Client: My target is a minor tail protein from Nocardia, possibly just one domain of it: MPMIVVTGGESFQPSGMNKNGTQKLTGSWAEITGWTADTGNYPGSTLSGNGLRAQGSNPNASVNATLAFSGASGTGPTQQARILVNGTVVATGQQLIGASGTLTASATVALSEGDVVTVQAFGTAQLSGWESTISAAGSHVRIT

The starting binder is this nanobody: EVQLVESGGGLVQAGGSLRLSCVASGIIISDDKMAWYRQPPGNERDWVATIKGDIALYADSVKGRFTVSRDNAKNTLYLQMNSLEPEDTATYYCWDDDEAIWGQGTLVTVSS

Backbone model:
Amino acid sequence: MPMIVVTGGESFQPSGMNKNGTQKLTGSWAEITGWTADTGNYPGSTLSGNGLRAQGSNPNASVNATLAFSGASGTGPTQQARILVNGTVVATGQQLIGASGTLTASATVALSEGDVVTVQAFGTAQLSGWESTISAAGSHVRIT
Amino acid sequence: EVQLVESGGGLVQAGGSLRLSCVASGIIISDDKMAWYRQPPGNERDWVATIKGDIALYADSVKGRFTVSRDNAKNTLYLQMNSLEPEDTATYYCWDDDEAIWGQGTLVTVSS
Repeated sequence: MPMIVVTGGESFQPSGMNKNGTQKLTGSWAEITGWTADTGNYPGSTLSGNGLRAQGSNPNASVNATLAFSGASGTGPTQQARILVNGTVVATGQQLIGASGTLTASATVALSEGDVVTVQAFGTAQLSGWESTISAAGSHVRIT
Repeated sequence: EVQLVESGGGLVQAGGSLRLSCVASGIIISDDKMAWYRQPPGNERDWVATIKGDIALYADSVKGRFTVSRDNAKNTLYLQMNSLEPEDTATYYCWDDDEAIWGQGTLVTVSS
């Protein structure tokens, strides 16, 4: 007879949030704001301020941030994103040069129930005020 | 409802000229930072030119051949493209930075 294995429910659940509205980057690291929890695709997701709460614990949680940017002007504009957990930077993505594109940052980190994941970004441009804009479409954070 | 609508694209022989228009509705663009971008087939959208007030900047690849301008009475941004080359082939997009919106694009094809 095969052994019947009974497993409890997963203590860790994936979570997601999607950006609403746009956000103009500046020459300083700034928190990315304007998020909505993606409860349709990631049931149970909740936010704390501008951060995504972890659901349950996972010693090797995958955290991925994606920010779509556009509208930078001039020669050599740059953009870069980073992930923070409870206010501590855990990953900094590659700097991209260009007027549009997609920023990414990824980390594998231990997360506990209620830990808060936030994203910061930073941009440069030839003239002040000519930095890129983060768009709503294509901008999201996932904890899986 | 705020919109930018580009027009004036088409097929042109190398060495030719085109003027693109971007007509704004739902906003007044007179002092906005406005830009043109282009997306060559299969590639990312590249910056072409930006205007704010009397200041205009151009990508090196178009400097001297393209001129961005604005007609406030018509609420319209223009891109005059001269001495067109096949590598100028792209969909051209208008961007209003103050509103953070794109137009839908107009296709320019430059044949050799």

How does it sit on the target?

Consultant: Every structure I describe, and every gain, loss or lack of change, is a computed estimate rather than a measurement. Numbering runs sequentially along each chain, without an antibody scheme.

The nanobody lays its framework against a small-residue stretch of the target: Y37 hydrogen-bonds to the backbone of G71 and A72, W47 rests on S73 and G74, and W102 meets S70. From CDR1 and CDR2, K33, T50 and L57 gather around the target's W130. CDR3 contributes W95, D97 and A100, with D97 forming a salt bridge to the target's K24.

Client: What does the first candidate, L57R/W95R, do?

Consultant: Predicted affinity is lower, and no reliable binding pose emerges. In the starting design, L57 in CDR2 lies against the target's L127 and W130, while W95 in CDR3 covers its G71. Arginine puts a flexible, charged side chain at both nonpolar contacts, which may be the trouble, though I can't apportion the loss between them.

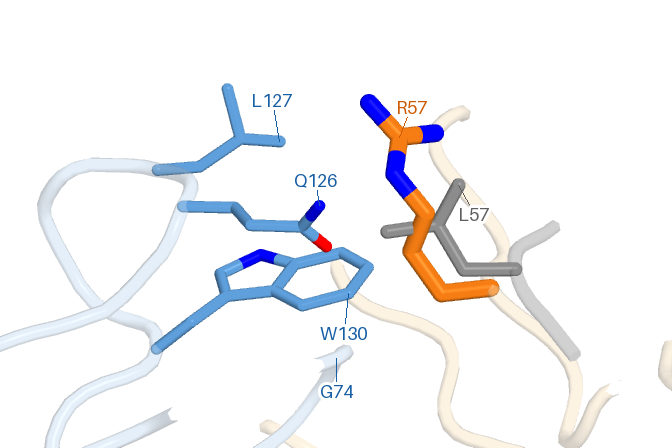
L57R near the target's G74, Q126, L127 and W130, with the old side chain gray, the new one orange and target residues blue. Throughout, dashed lines are the polar contacts of just the one model drawn; only those that persist from model to model count as bonds in the text.

Client: And T50D/A100K?

Consultant: This pair also lowers predicted affinity. T50 in CDR2 hydrogen-bonds to the target's S73 and touches W130, and A100 in CDR3 sits against its T22. The candidate has no dependable pose to inspect. Burying an aspartate beside an aromatic ring could be costly, but so could fitting a long lysine where an alanine sits.

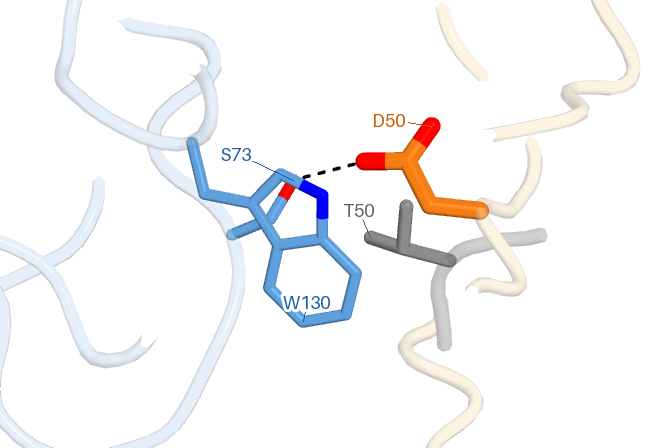
T50D beside the target's S73 and W130.

Client: How about two tyrosines, K33Y/D97Y?

Consultant: Affinity is predicted to be lower. K33 in CDR1 lies along the target's W130 and hydrogen-bonds to the G129 backbone, although it is near the like-charged K24. Tyrosine there would remove that repulsion, but the pair gives up both the lysine's amino group and D97's salt bridge, and the binder's placement becomes uncertain.

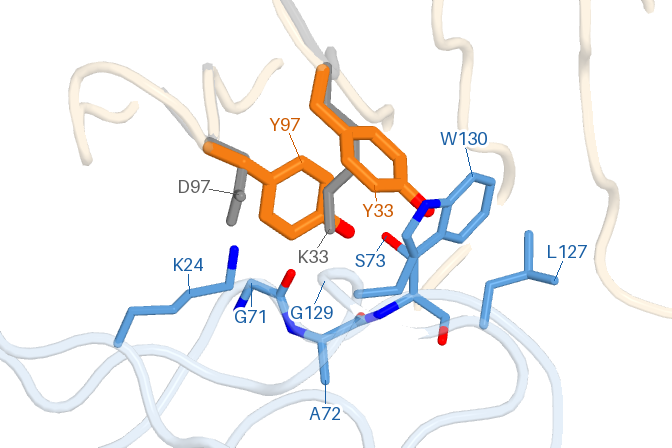
K33Y/D97Y laid onto the earlier design's pose, near the target's K24, G71, G129 and W130.

Client: What about L57A alone?

Consultant: It comes out lower in predicted affinity, without a convincing pose. Alanine probably can't reach across the target's L127 and W130 as leucine does. Since this mutation stands alone, it suggests that this hydrophobic contact matters.

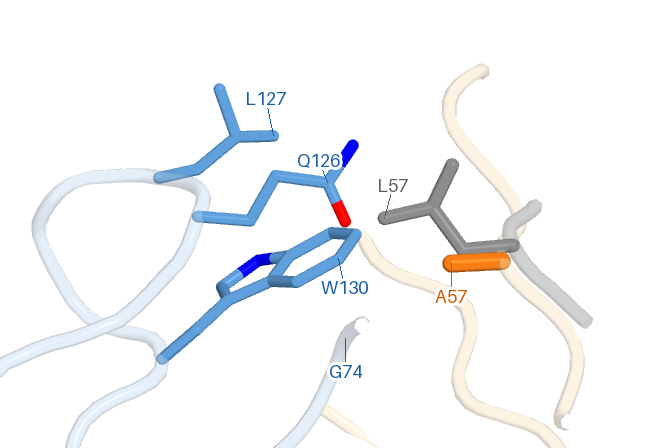
L57A with the target's G74, Q126, L127 and W130.

Client: Then L57I/D97L?

Consultant: Again the prediction is for lower affinity, and the docking is unresolved. Isoleucine stays hydrophobic but branches closer to the backbone, which may alter the fit against the target's L127 and W130. Leucine at 97 cannot pair with its K24. Either could be responsible.

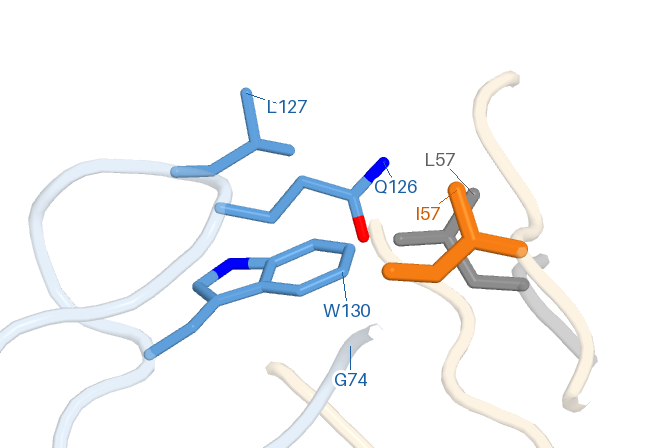
L57I with the target's G74, Q126, L127 and W130.

Client: What happens with W95T?

Consultant: Predicted affinity ends up lower. The tryptophan's flat ring lies over the target's G71, where the absence of a side chain lets it approach the backbone closely. Threonine offers much less surface, a plausible reason why no trustworthy pose remains.

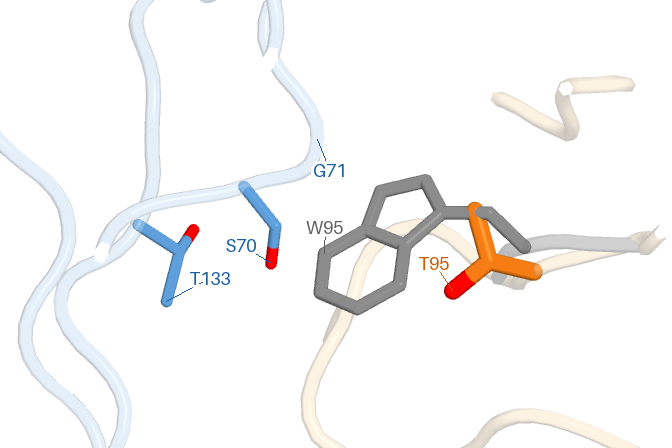
W95T laid onto the earlier design's pose, near the target's S70, G71 and T133.

Client: And D97S?

Consultant: Predicted affinity is higher, so this becomes the current lead. The salt bridge from 97 disappears, and serine only grazes the target's T22, K24 and T133. However, the binder's D32 now pairs with K24, while its K33 escapes that like-charge encounter and gains hydrogen bonds to the backbone of G71 and W130. A100 loses its packing on T22. I infer that the benefit comes from neighbors settling differently, more than from serine's own contacts.

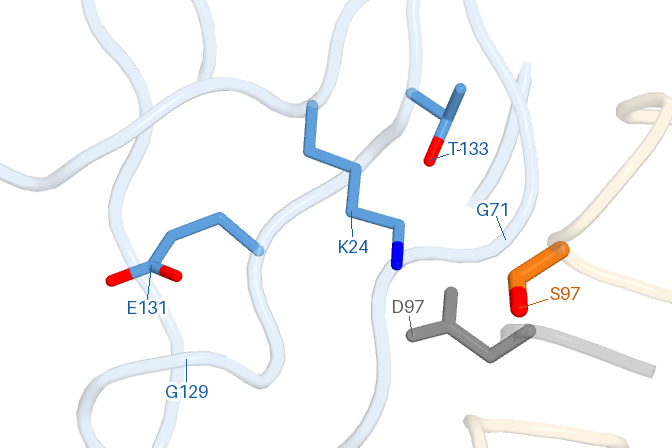
D97S among the target's K24, G71, G129, E131 and T133.

Client: With that serine in place, what does M34I do?

Consultant: Predicted affinity is far lower than the current lead's, with no credible pose. M34 in CDR1 makes no consistent contact with the target, so the contacts don't explain this. An indirect effect on the loop is possible.

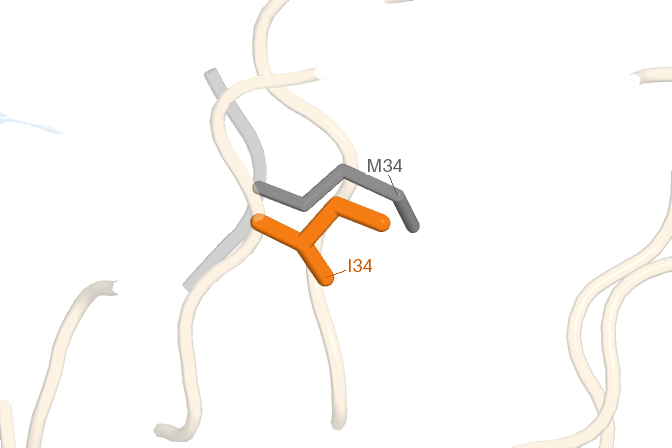
M34I, with no target residue close enough to be drawn.

Client: How does K52R/W95Y fare?

Consultant: Its predicted affinity is much lower. In the current lead, K52 in CDR2 rests on the target's W130 and hydrogen-bonds to the G129 backbone. W95 hydrogen-bonds to S70 and spans S70, G71 and T133. The mutations preserve positive charge and aromatic character respectively, yet the pose is no longer well defined. Exact shape may matter at one or both positions.

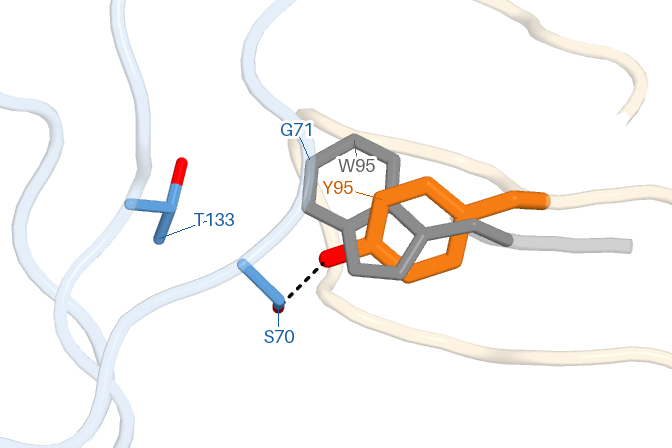
W95Y beside the target's S70, G71 and T133.

Client: What about S97E/D98S?

Consultant: That gives higher predicted affinity, and both mutations go into the current lead. Like the serine before it, E97 only brushes the target's T22, K24 and T133, and the neighboring CDR3 position 98 skims T22 before and after. The binder's D32 loses its salt bridge to K24, and its K52 comes near that positive charge. These contacts don't account for the gain. Moving the negative charge onto a longer side chain near K24 might help, but neither mutation can be credited separately.

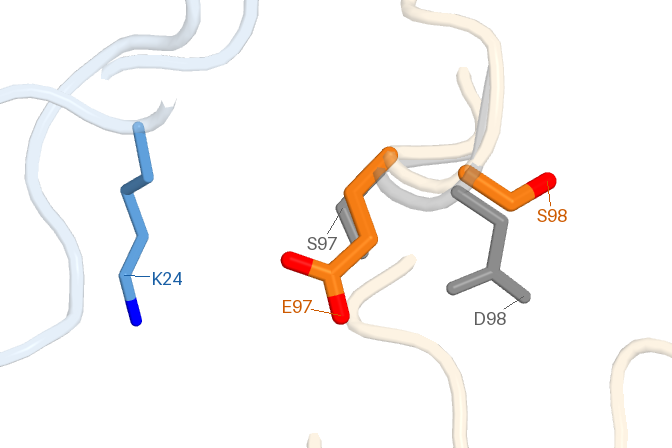
S97E/D98S with the target's K24.

Client: And E97V from there?

Consultant: Affinity is predicted to be far lower, and the binder has no settled placement. Although the glutamate touches the target only lightly, valine puts a branched, nonpolar group near its K24 and T133. This position seems to prefer polar residues, which also fits the earlier candidates carrying tyrosine's bulky ring or leucine there.

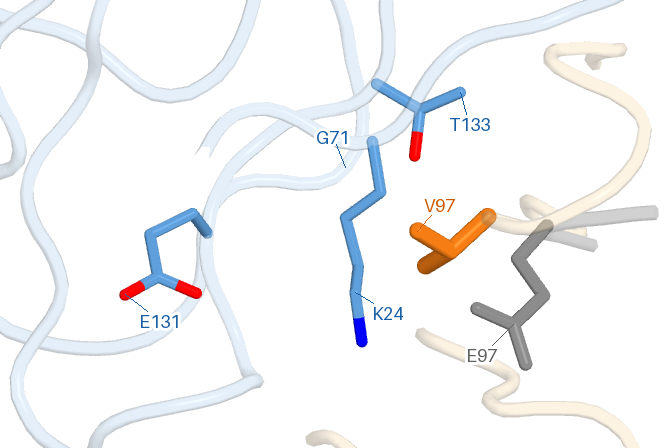
E97V laid onto the earlier design's pose, near the target's K24, G71, E131 and T133.

Client: What does K33Y do on its own?

Consultant: The result is much lower predicted affinity. In the current lead, K33 lies on the target's W130 and hydrogen-bonds to the backbone of G71, W130 and E131. Lysine's flexible stem and amino tip suit a cluster of backbone carbonyls beside a ring. A rigid tyrosine probably can't serve them all, and the candidate yields no reliable pose.

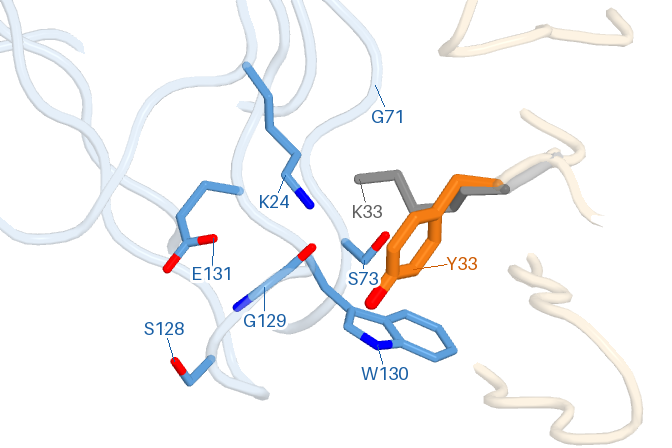
K33Y laid onto the earlier design's pose, near the target's G71, S73, W130 and E131.

Client: How about A100D?

Consultant: Predicted affinity is lower, though a pose is retained. A100 now nestles against the target's T133 and S135. Aspartate instead touches T22 and S135 and hydrogen-bonds to S135, while the binder's W95 loses its hydrogen bond to S70. The new bond apparently doesn't repay that disturbance, or perhaps the cost of drawing a charge out of water.

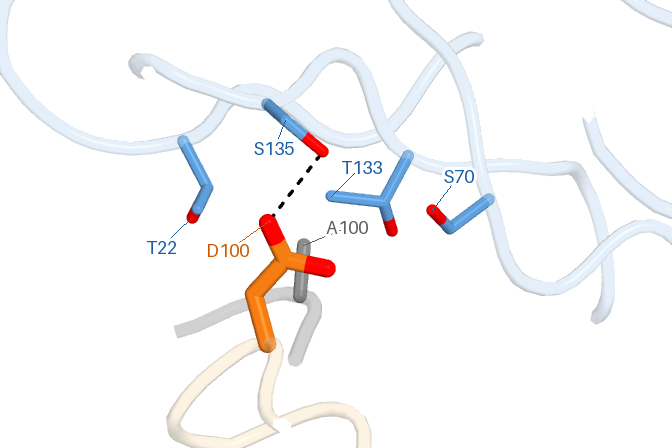
A100D among the target's T22, S70, T133 and S135.

Client: And L57F/S98D?

Consultant: Those bring a far lower predicted affinity and no dependable pose. Phenylalanine may be too bulky for leucine's spot against the target's L127 and W130. But S98D also restores an acid near the target's T22, now right beside the binder's E97, so the cause is ambiguous.

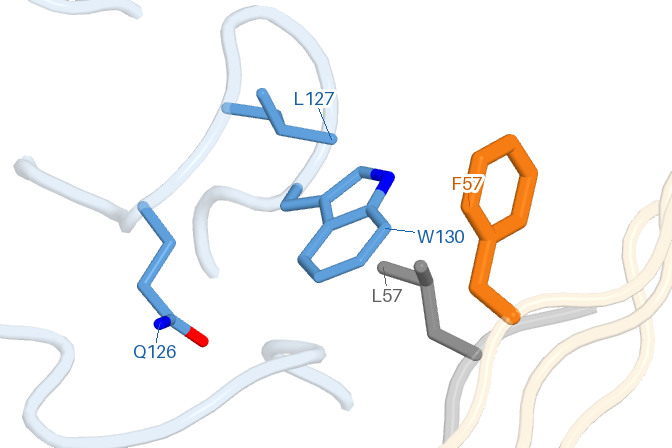
L57F with the target's Q126, L127 and W130.

Client: What does M34I/T50G do?

Consultant: Predicted affinity is far higher, making this the current lead. I34, like the methionine, has no consistent target contact. G50 gives up threonine's hydrogen bond to the target's S73 and only skims W130. Meanwhile, the binder's W47 gains packing on W130, and its Y37 on A72. Removing the side chain may let the surfaces close together, which would also fit the poorer prediction for the candidate with aspartate there. Still, T50G never appears alone, and M34I alone does badly in an earlier background, so the gain belongs to the pair.

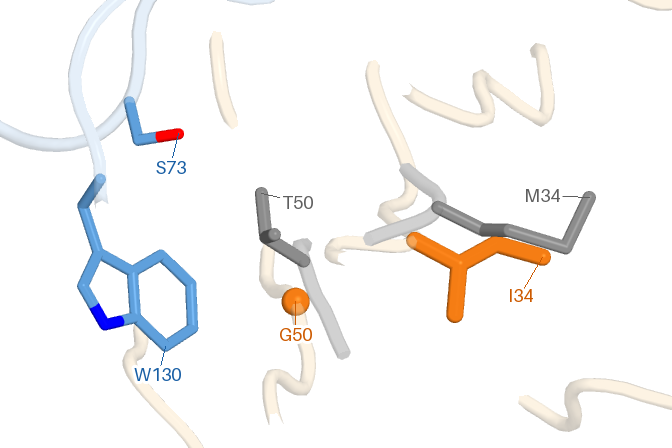
T50G/M34I with the target's S73 and W130.

Client: Which design is best overall?

Consultant: That last candidate, with far higher predicted affinity than the start and a confidently modelled interface. Relative to the starting nanobody, it carries M34I/T50G/D97E/D98S: EVQLVESGGGLVQAGGSLRLSCVASGIIISDDKIAWYRQPPGNERDWVAGIKGDIALYADSVKGRFTVSRDNAKNTLYLQMNSLEPEDTATYYCWDESEAIWGQGTLVTVSS

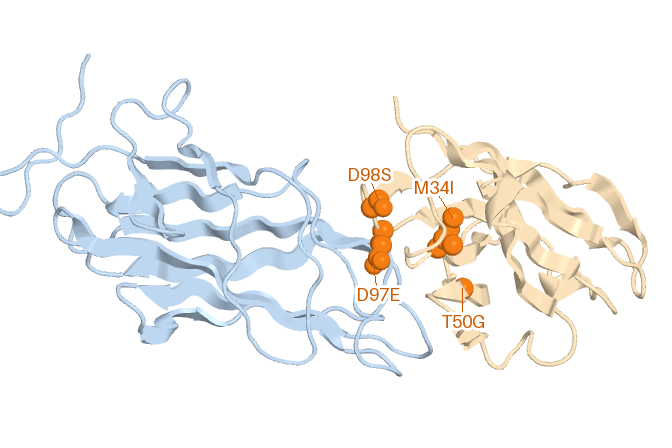
The whole final complex, with the target pale blue, the binder pale orange and side chains that differ from the start as orange spheres.

Client: So what does this target want from a binder?

Consultant: The predictions favor enclosing the target's W130, using the binder's K33, W47, K52, I55 and L57, with the last two also covering L127. They favor lysines at 33 and 52 for reaching exposed backbone, and a medium-sized hydrophobic leucine at 57. Along the target's S70 to G74, they favor broad aromatic side chains: Y37, W47, W95 and W102, with Y37 and W95 also supplying hydrogen bonds.

Position 97 does best with a polar residue, and in the final model E97, accompanied by S98, forms a salt bridge to the target's K24. Small side chains are favored at 100, against T133, and at 50, where glycine comes paired with I34.

The predictions argue against tyrosine at 33, shrinking 57 or 95, valine at 97 and charge at 100. They also caution against judging a mutation by its own bonds, since here a design can improve while losing one and decline while gaining one.